The target is a DUF1993 domain-containing protein from unclassified Candidatus Gracilibacteria.

Target sequence: MFYEYAINLPLNRLNAFYDLLEKIKKEQKQKNISDKELMEMKLIDDMFDFSTQIRFSIDKAVAPAELLTGKTSPKTTNKYETIDEYQAEIKEIIKFLEELKEEDFINKNAEYSSLYFEQGKKLVGKNIFYFFLPNMFFHMTTAYDIVRHFGFDVGKADFLGRATFDLFE

Starting minibinder: GYRELSEEQKAEVLRRMLDFAEEKGTVTADELAAEVMKMGLSDKDARQAIIEAIHANVDKGLIPASLQRLV

Here is the predicted structure of the unmutated complex.
Amino acid sequence: MFYEYAINLPLNRLNAFYDLLEKIKKEQKQKNISDKELMEMKLIDDMFDFSTQIRFSIDKAVAPAELLTGKTSPKTTNKYETIDEYQAEIKEIIKFLEELKEEDFINKNAEYSSLYFEQGKKLVGKNIFYFFLPNMFFHMTTAYDIVRHFGFDVGKADFLGRATFDLFE
Amino acid sequence: GYRELSEEQKAEVLRRMLDFAEEKGTVTADELAAEVMKMGLSDKDARQAIIEAIHANVDKGLIPASLQRLV
């Protein structure tokens, strides 16, 4: 359970997201959209811009593994200005996750509390996935929806990604 | 929530958040909410104000990772 939701699922999503970003970068070049213009795109003024959506997507994807293993990933705090910079970090995060093993999940009762919770409330162990996985999906989907809204030729198959279709039996 | 505060109050929430994070290094959501509650806000209102301060400022690169982890 920990390995499946802290490693396998985030790896599937990060690999798909990497490929989605590659296609978005091609569309950016074809449309003559600057990096600044792309990274500052928003659906609505009070939601995060495209760059921050990517930042949070990475952070929420790797957080369960960090909490449940006690290991620190190579993620940064940077709000990058280019897709290439985010893709480079995603590769490092993928490598970090691939090197983890079932026996590394020693913090089985890891705790997490969010500003969205109440005083003294926390999620423990496997229950942290109920915060981090929806949060990861939210930011990855919002990043997709931003560029889709601005006319990029991407679709649900691009979001689901080859990483999913390679799992066919 | 944050959008209902005066501009002076919003600036104070942000200042308290950032100062507290710098001083403590590692910050829990409960600790941060308690710090902002010193402005006379309930726990719920303090948390909402912090969330809105993060939302308003994270795109500008002003929010450290220790606070981003809390949302």
């Amino acid at each position: 359970m920990f390995y499946e939701y802290a490693i396998n699922l985030p790896l599937n999503r990060l690999n798909a997201f990497y490929d989605l970003l590659e296609k978005i970068k091609k569309e950016q070049k074809q449309k003559n959209i600057s990096d600044k213009e792309l990274m500052e795109m928003k659906l609505i003024d009070d939601m995060f811009d495209f760059s921050t959506q990517i930042r949070f997507s990475i952070d929420k994807a790797v957080a369960p593994a960090e909490l449940l293993t006690g290991k620190t990933s190579p993620k940064t705090t940077n709000k990058y200005e280019t897709i290439d910079e985010y893709q480079a970090e995603i590769k490092e995060i993928i490598k970090f996750l691939e090197e983890l093993k079932e026996e590394d999940f020693i913090n089985k009762n890891a705790e997490y509390s969010s500003l969205y919770f109440e005083q003294g409330k926390k999620l423990v162990g496997k229950n942290i996935f109920y915060f981090f996985l929806p949060n990861m999906f939210f930011h990855m989907t919002t990043a997709y929806d931003i560029v889709r809204h601005f006319g990029f030729d991407v679709g649900k198959a691009d979001f689901l990604g080859r990483a999913t279709f390679d799992l066919f039996e | 929530g944050y959008r209902e505060l005066s501009e002076e109050q919003k600036a104070e929430v942000l200042r308290r958040m950032l100062d507290f994070a710098e001083e403590k290094g590692t910050v829990t959501a409960d600790e941060l909410a308690a710090e902002v509650m010193k402005m006379g806000l309930s726990d719920k209102d303090a948390r909402q104000a912090i969330i809105e301060a993060i939302h308003a400022n994270v795109d500008k690169g002003l929010i450290p990772a220790s606070l981003q982890r809390l949302v």

Every structure and outcome described here reflects a computer prediction of the interface, and none was measured in a laboratory.

## Design 1: positions 50, 65 and 71

The first design changed the binder's I to V at position 50, A to S at 65 and V to F at 71. I50 had rested against target L115, A65 against T77, and the C-terminal V71 against F56, L115 and Y116. Together, the substitutions were predicted to destabilize the complex severely. No reliable binding arrangement emerged. Phenylalanine may have been too bulky, but its effect could not be separated from the others.

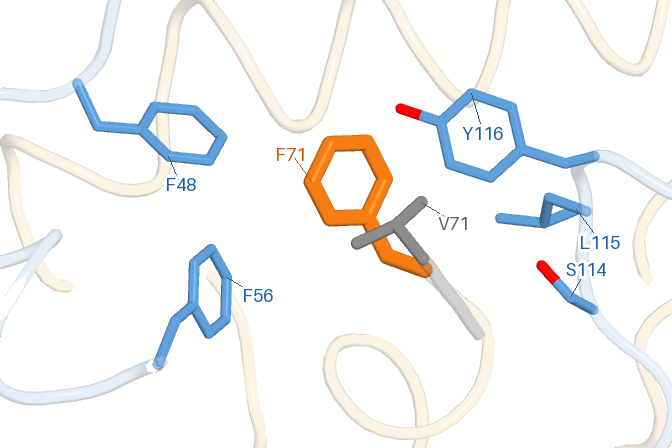
V to F at position 71 near target F56, L115 and Y116, with the old side chain gray, the new one orange and target residues blue. The close-ups each come from a single predicted structure, whose polar contacts are dashed; the description keeps to bonds found in a majority of the models.

## Design 2: positions 68, 70 and 71

The starting binder next received Q to R at position 68, L to A at 70 and V to A at 71. Q68 had touched target F56, L70 had packed against L115 and hydrogen-bonded to the backbone at S114 and L115, and V71 had met F56, L115 and Y116. A large drop in affinity was expected, and the binder could not be placed with confidence. Trimming two neighboring hydrophobic side chains plausibly left too little to cover this greasy patch.

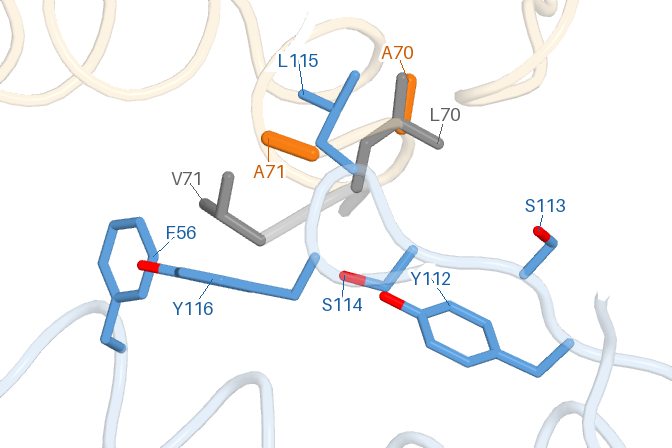
L to A at position 70 and V to A at 71, overlaid on the earlier pose, near target F56, L115 and Y116.

## Design 3: position 65

A to R at position 65, in helix 4, replaced a methyl group that lay against target T77. This substitution was predicted to stabilize the complex. The arginine formed a salt bridge with target D59, although it also approached the positively charged R55. Its reach to an acidic partner probably outweighed that repulsion. This became the working design.

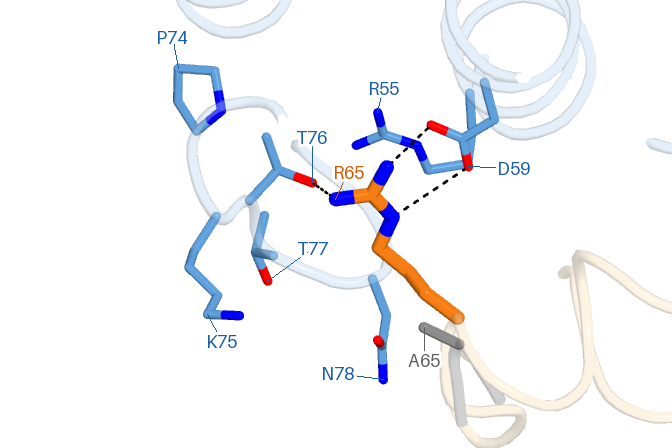
A to R at position 65, with target R55, D59 and T77.

## Design 4: position 71

V to I at position 71 altered the residue nestled against target F56, L115 and Y116, whose backbone hydrogen-bonded to K60 and N135. The change was expected to enhance affinity. Isoleucine kept the same packing partners and the K60 bond, though not the N135 bond. Its extra carbon likely filled the hydrophobic site better while preserving valine's branching next to the backbone. I71 joined R65 in the working design.

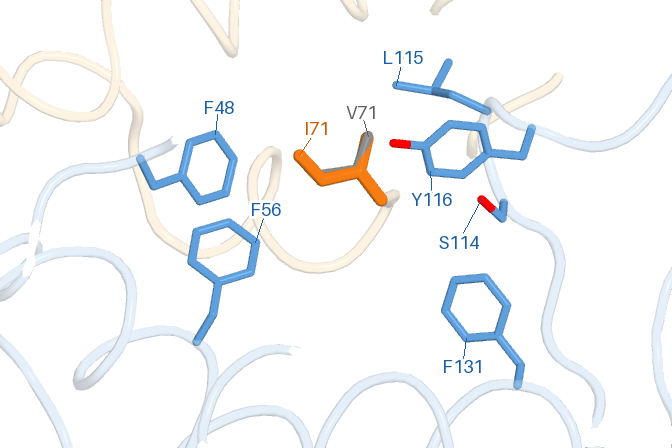
V to I at position 71 among target F48, F56, L115 and Y116.

## Design 5: positions 2, 43 and 47

This design combined Y to R at position 2, D to P at 43 and R to K at 47. Y2 had no lasting target contact. In helix 3, D43 had hydrogen-bonded to target Q119, while R47 had packed against F117 and E118 and bonded to the backbone of S114 and F117.

The prediction was a more stable complex. R2 stayed clear of the target, P43 leaned on Q119, and K47 packed against L115 and Q119, hydrogen-bonding to Q119 and the F117 backbone. Elsewhere, binder R65 gained a salt bridge with target E89 and a bond to the T77 backbone, and the backbone of binder Q68 bonded to target K60. Proline may have steadied the start of the helix, but no single substitution could be credited. All three entered the working design.

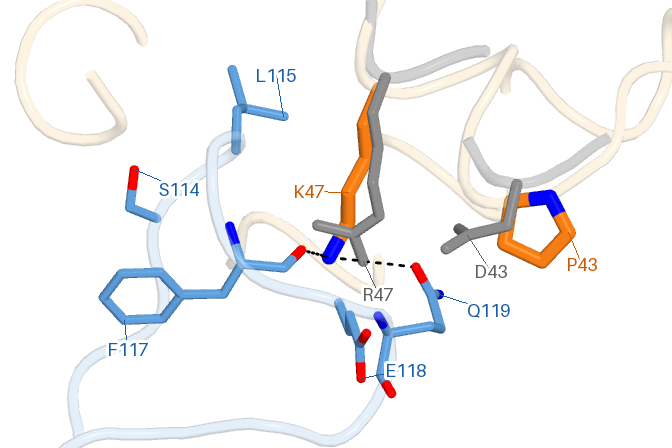
D to P at position 43 and R to K at 47, beside target L115, F117, E118 and Q119.

## Design 6: position 69

R to Q at position 69 removed a charge from helix 4. In the working design, R69 formed salt bridges with target D59 and E66 and lay against A63 and F132. Affinity was expected to fall. Glutamine retained only a backbone hydrogen bond to target Y112, presumably lacking both the charge and the length to engage the acidic pair.

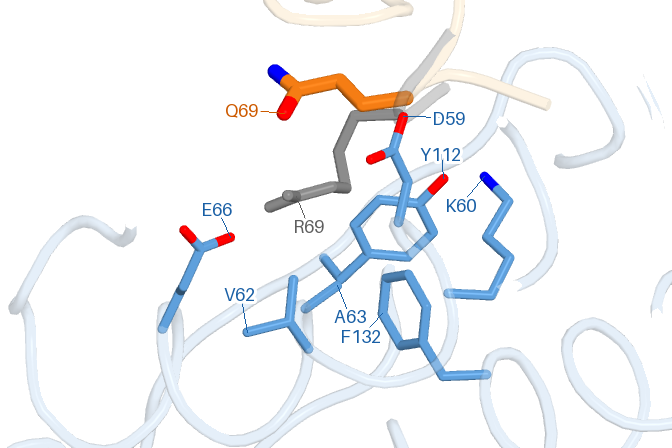
R to Q at position 69, with target D59, E66, Y112 and F132.

## Design 7: positions 34, 59 and 70

Here the substitutions were A to L at position 34, D to E at 59 and L to K at 70. A34 had grazed target Q119, and L70 had packed against L115. The binder's D59 had formed a salt bridge with target K42, touched F48, and hydrogen-bonded to T52 and the D49 backbone. The combination was predicted to be strongly destabilizing, and it yielded no dependable model of the complex. A charged lysine beside target L115 was one plausible cause, though not an isolated one.

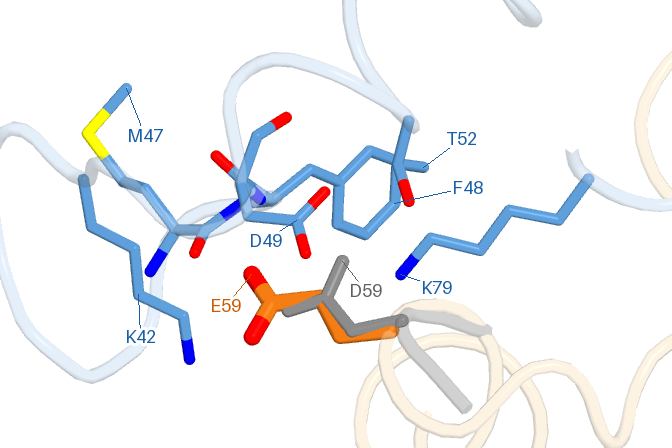
D to E at position 59, overlaid on the earlier pose, near target K42, D49 and T52.

## Design 8: position 69

R to E at position 69 reversed the charge of the residue paired with target D59 and E66. This was predicted to destabilize the complex. Like glutamine, glutamate kept just the backbone bond to target Y112, and a new bond from the backbone of binder R65 to target N78 did not compensate. With neutral and acidic replacements both falling short, the loss of arginine's contacts seemed a better explanation than repulsion alone.

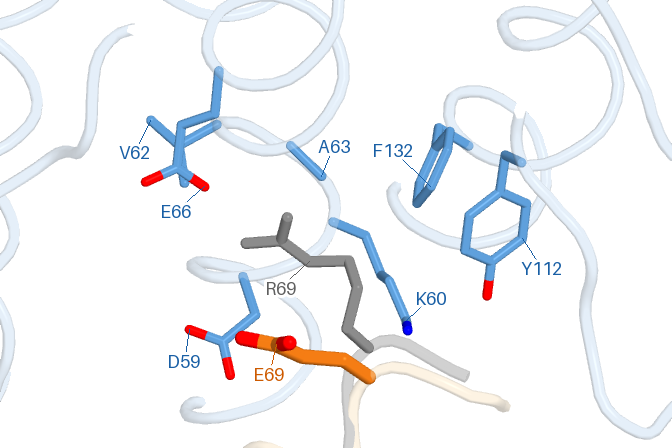
R to E at position 69, with target D59, A63, E66 and F132.

## Design 9: position 64

P to H at position 64 changed a loop residue just before helix 4 that only brushed target N78. The substitution was expected to reduce affinity. Histidine barely reached target T77, and nearby contacts shifted: binder R65 gained a salt bridge with target E66, but binder D59 lost its links to target K42, F48 and the D49 backbone. Proline's rigidity may have held the loop so that the flanking helices met the target properly.

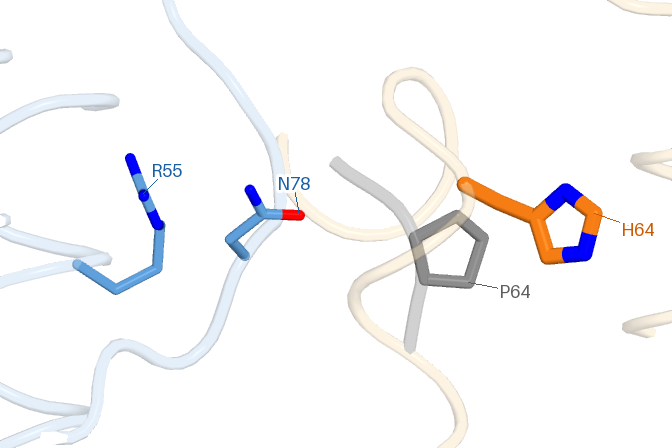
P to H at position 64, near target R55 and N78.

## Design 10: position 30

In helix 2, D to K at position 30 replaced an aspartate that contacted target Q119 and hydrogen-bonded to the G120 backbone. Marked destabilization was predicted. Lysine found no stable partner, and the neighboring binder A29 lost contact with target S114. A short carboxylate can accept a hydrogen bond from a backbone amide, which lysine's side chain cannot, so the substitution probably released this edge of the interface.

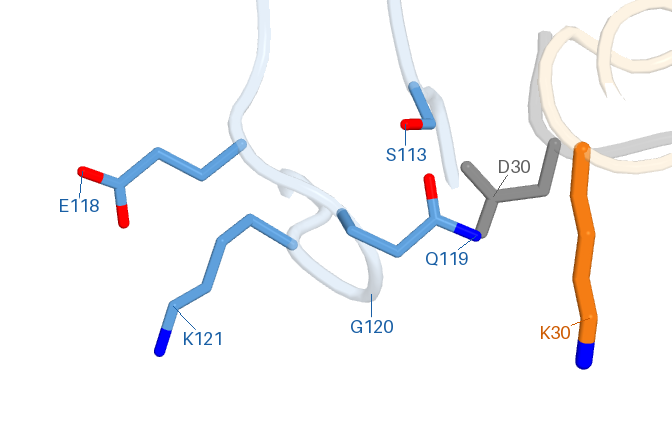
D to K at position 30, beside target Q119, G120 and K121.

## Design 11: positions 17, 65 and 71

M to I at position 17 was joined by two reversions, R to A at 65 and I to V at 71. M17 made no consistent target contact. R65 had bonded to target T76, T77 and E89, and I71 now touched F48 as well as F56, L115 and Y116. These changes were expected to reduce affinity sharply. I17 still had no partner, A65 merely rested on target T77, and V71 missed F48. The result agreed with designs 3 and 4, although position 17 might also have contributed.

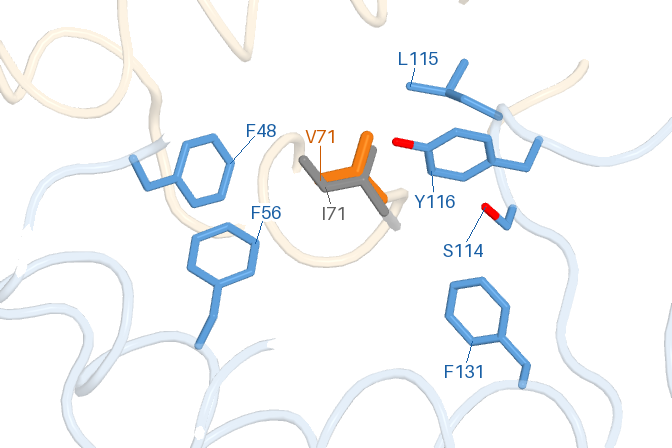
I to V at position 71 among target F48, F56, L115 and Y116.

## Design 12: positions 63, 68 and 69

This design made I to V at position 63, Q to Y at 68 and R to Q at 69. I63 had skimmed target N78, Q68 had hydrogen-bonded to R55 and touched F56, and R69 had paired with D59 and E66. The complex was predicted to be much less stable. V63 lost contact, Y68 packed against target R55 and F56 without the R55 bond, and Q69 again lacked salt bridges. The drop exceeded that of design 6, suggesting an added cost from position 63, 68 or both.

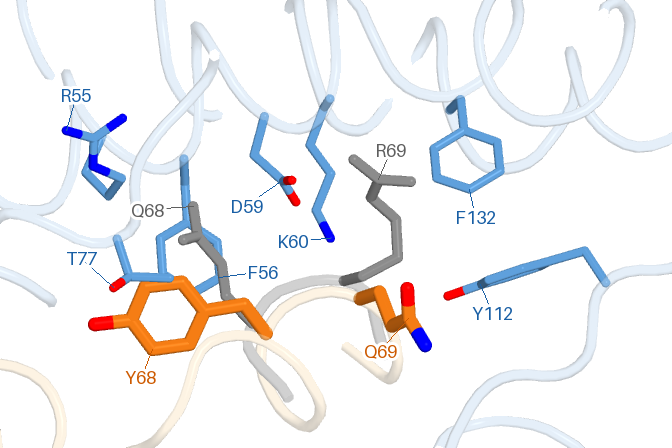
Q to Y at position 68 and R to Q at 69, with target R55, F56 and D59.

## Design 13: position 59

D to A at position 59 removed the helix 3 carboxylate that engaged target K42, T52 and the D49 backbone. On its own, this was expected to cause a large loss of affinity. Alanine touched only target K79. The aspartate's salt bridge and hydrogen bonds were evidently worth more than any repulsion from the nearby acidic side chain of target D49.

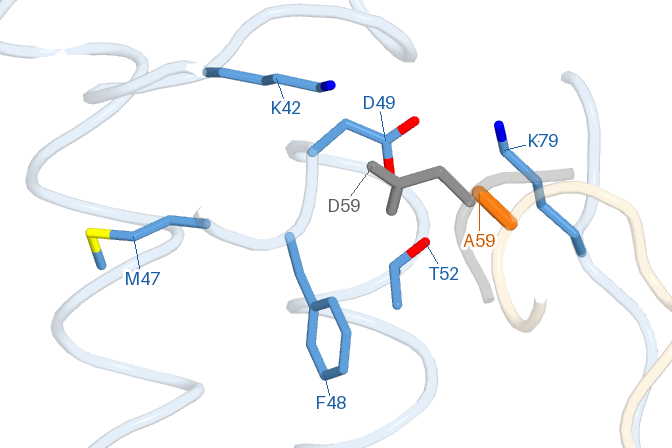
D to A at position 59, with target K42, D49, T52 and K79.

## Design 14: positions 29, 30 and 54

The substitutions were A to V at position 29, D to G at 30 and I to P at 54. A29 had sat against target S114 and L115, D30 had bonded to Q119 and G120, and I54 had lightly touched L115. Together they were predicted to destabilize the complex greatly, leaving its arrangement uncertain. Proline could have broken helix 3, and glycine removed the carboxylate examined in design 10, but their shares were unknown.

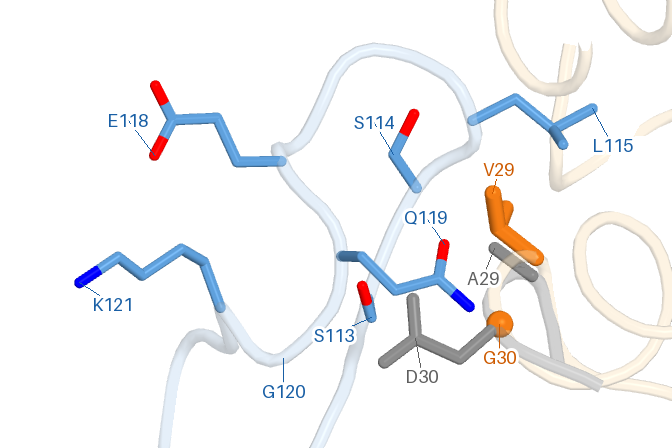
A to V at position 29 and D to G at 30, overlaid on the earlier pose, near target S114, L115, Q119 and G120.

## Design 15: position 58

V to Y at position 58 enlarged a helix 3 residue that packed against target F48, T52 and F56. A steep decline in affinity was expected. Tyrosine met the same partners, but adjacent binder D59 lost its contact with target F48 and traded its backbone bond to K79 for a salt bridge. Binder G61 also lost its bond to target N78. The ring probably needed more room than the site offered, displacing its neighbors.

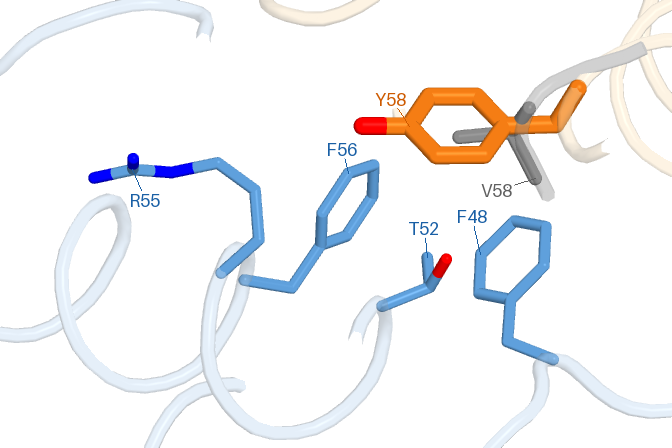
V to Y at position 58, against target F48, T52 and F56.

## Design 16: position 70

L to N at position 70 made a hydrophobic residue polar. L70 had packed against target L115 and formed backbone hydrogen bonds with S114 and L115. This single change was predicted to be highly destabilizing, and no trustworthy binding mode remained. Asparagine has the same backbone groups, so the leucine side chain was likely what held them in place. Designs 2 and 7, which also replaced L70, fitted that reading.

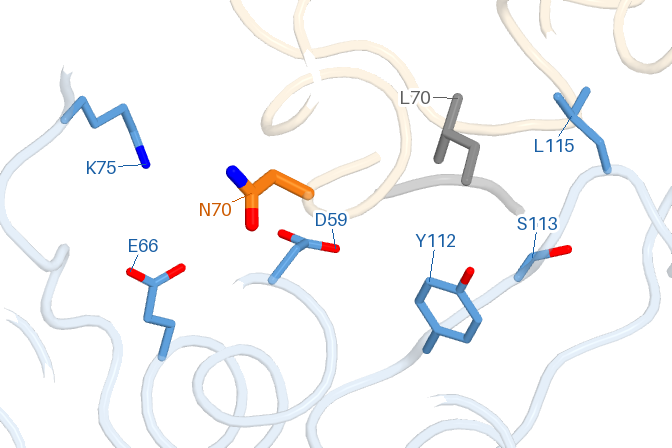
L to N at position 70, overlaid on the earlier pose, near target Y112, S113 and L115.

## Design 17: position 43

P to W at position 43 put a large aromatic group where proline had leaned on target Q119. It was expected to reduce affinity substantially. Tryptophan still touched that glutamine, but binder K47 lost contact with it, and binder D30 lost its backbone bond to it. The bulky ring may have pushed Q119 away from these partners.

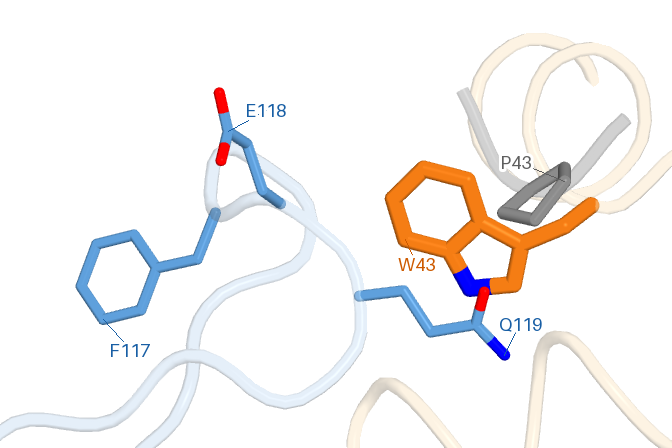
P to W at position 43, beside target F117, E118 and Q119.

## Design 18: positions 34, 59 and 71

This design carried A to S at position 34, D to E at 59 and I to L at 71. A34 had grazed target Q119, binder D59 had engaged target K42, F48, D49 and T52, and I71 had packed against F48, F56, L115 and Y116.

Pronounced destabilization was predicted. S34 gained a hydrogen bond to target Q119. E59 kept the salt bridge to target K42 but lost F48 and T52, while L71 lost L115 and switched its backbone bond from K60 to N135. Even conservative changes in length or branching seemed to disturb the fit, though neither was tested alone.

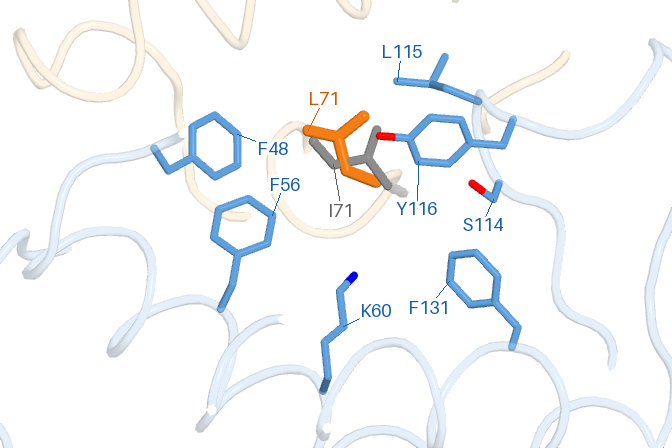
I to L at position 71 among target F48, F56, K60, L115 and Y116.

## What the predictions favored

The best design overall was design 5, carrying R2, P43, K47, R65 and I71. It had a confidently modelled interface and was predicted to form a much more stable complex than the starting binder.

Final minibinder: GRRELSEEQKAEVLRRMLDFAEEKGTVTADELAAEVMKMGLSPKDAKQAIIEAIHANVDKGLIPRSLQRLI

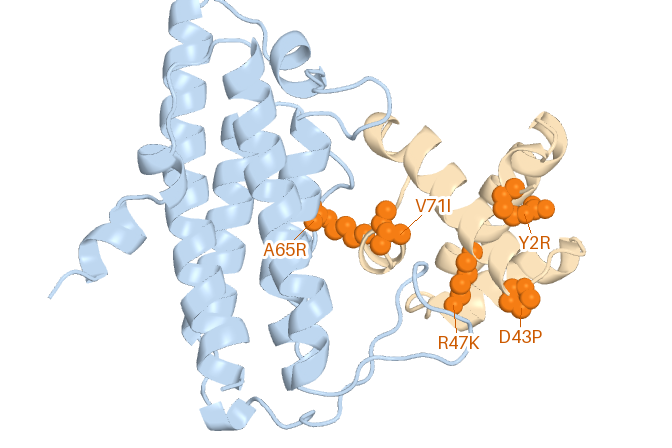
The final complex, with the target pale blue, the binder pale orange and side chains that differ from the start as orange spheres.

The predictions favored closely fitted aliphatic side chains over the target's F48, F56, L115 and Y116: leucine at binder position 70, isoleucine at 71 and compact valine at 58. Binder A29, I50, I51 and H55 also covered this surface but were never varied alone.

Around it, they favored specific charges. Arginine at binder position 69 reached target D59 and E66, and arginine at 65 reached T76, T77 and E89. Aspartate at binder position 59 suited target K42 and T52, and aspartate at 30 suited the G120 backbone. P43 and K47, introduced together, accommodated target Q119, while P64 appeared to support the binder's loop.

The changes to avoid, according to the predictions, were large aromatics at binder positions 43 and 58, a polar residue at 70, replacing the proline at 64 with histidine, and removing or reversing the charges at 30, 59, 65 and 69.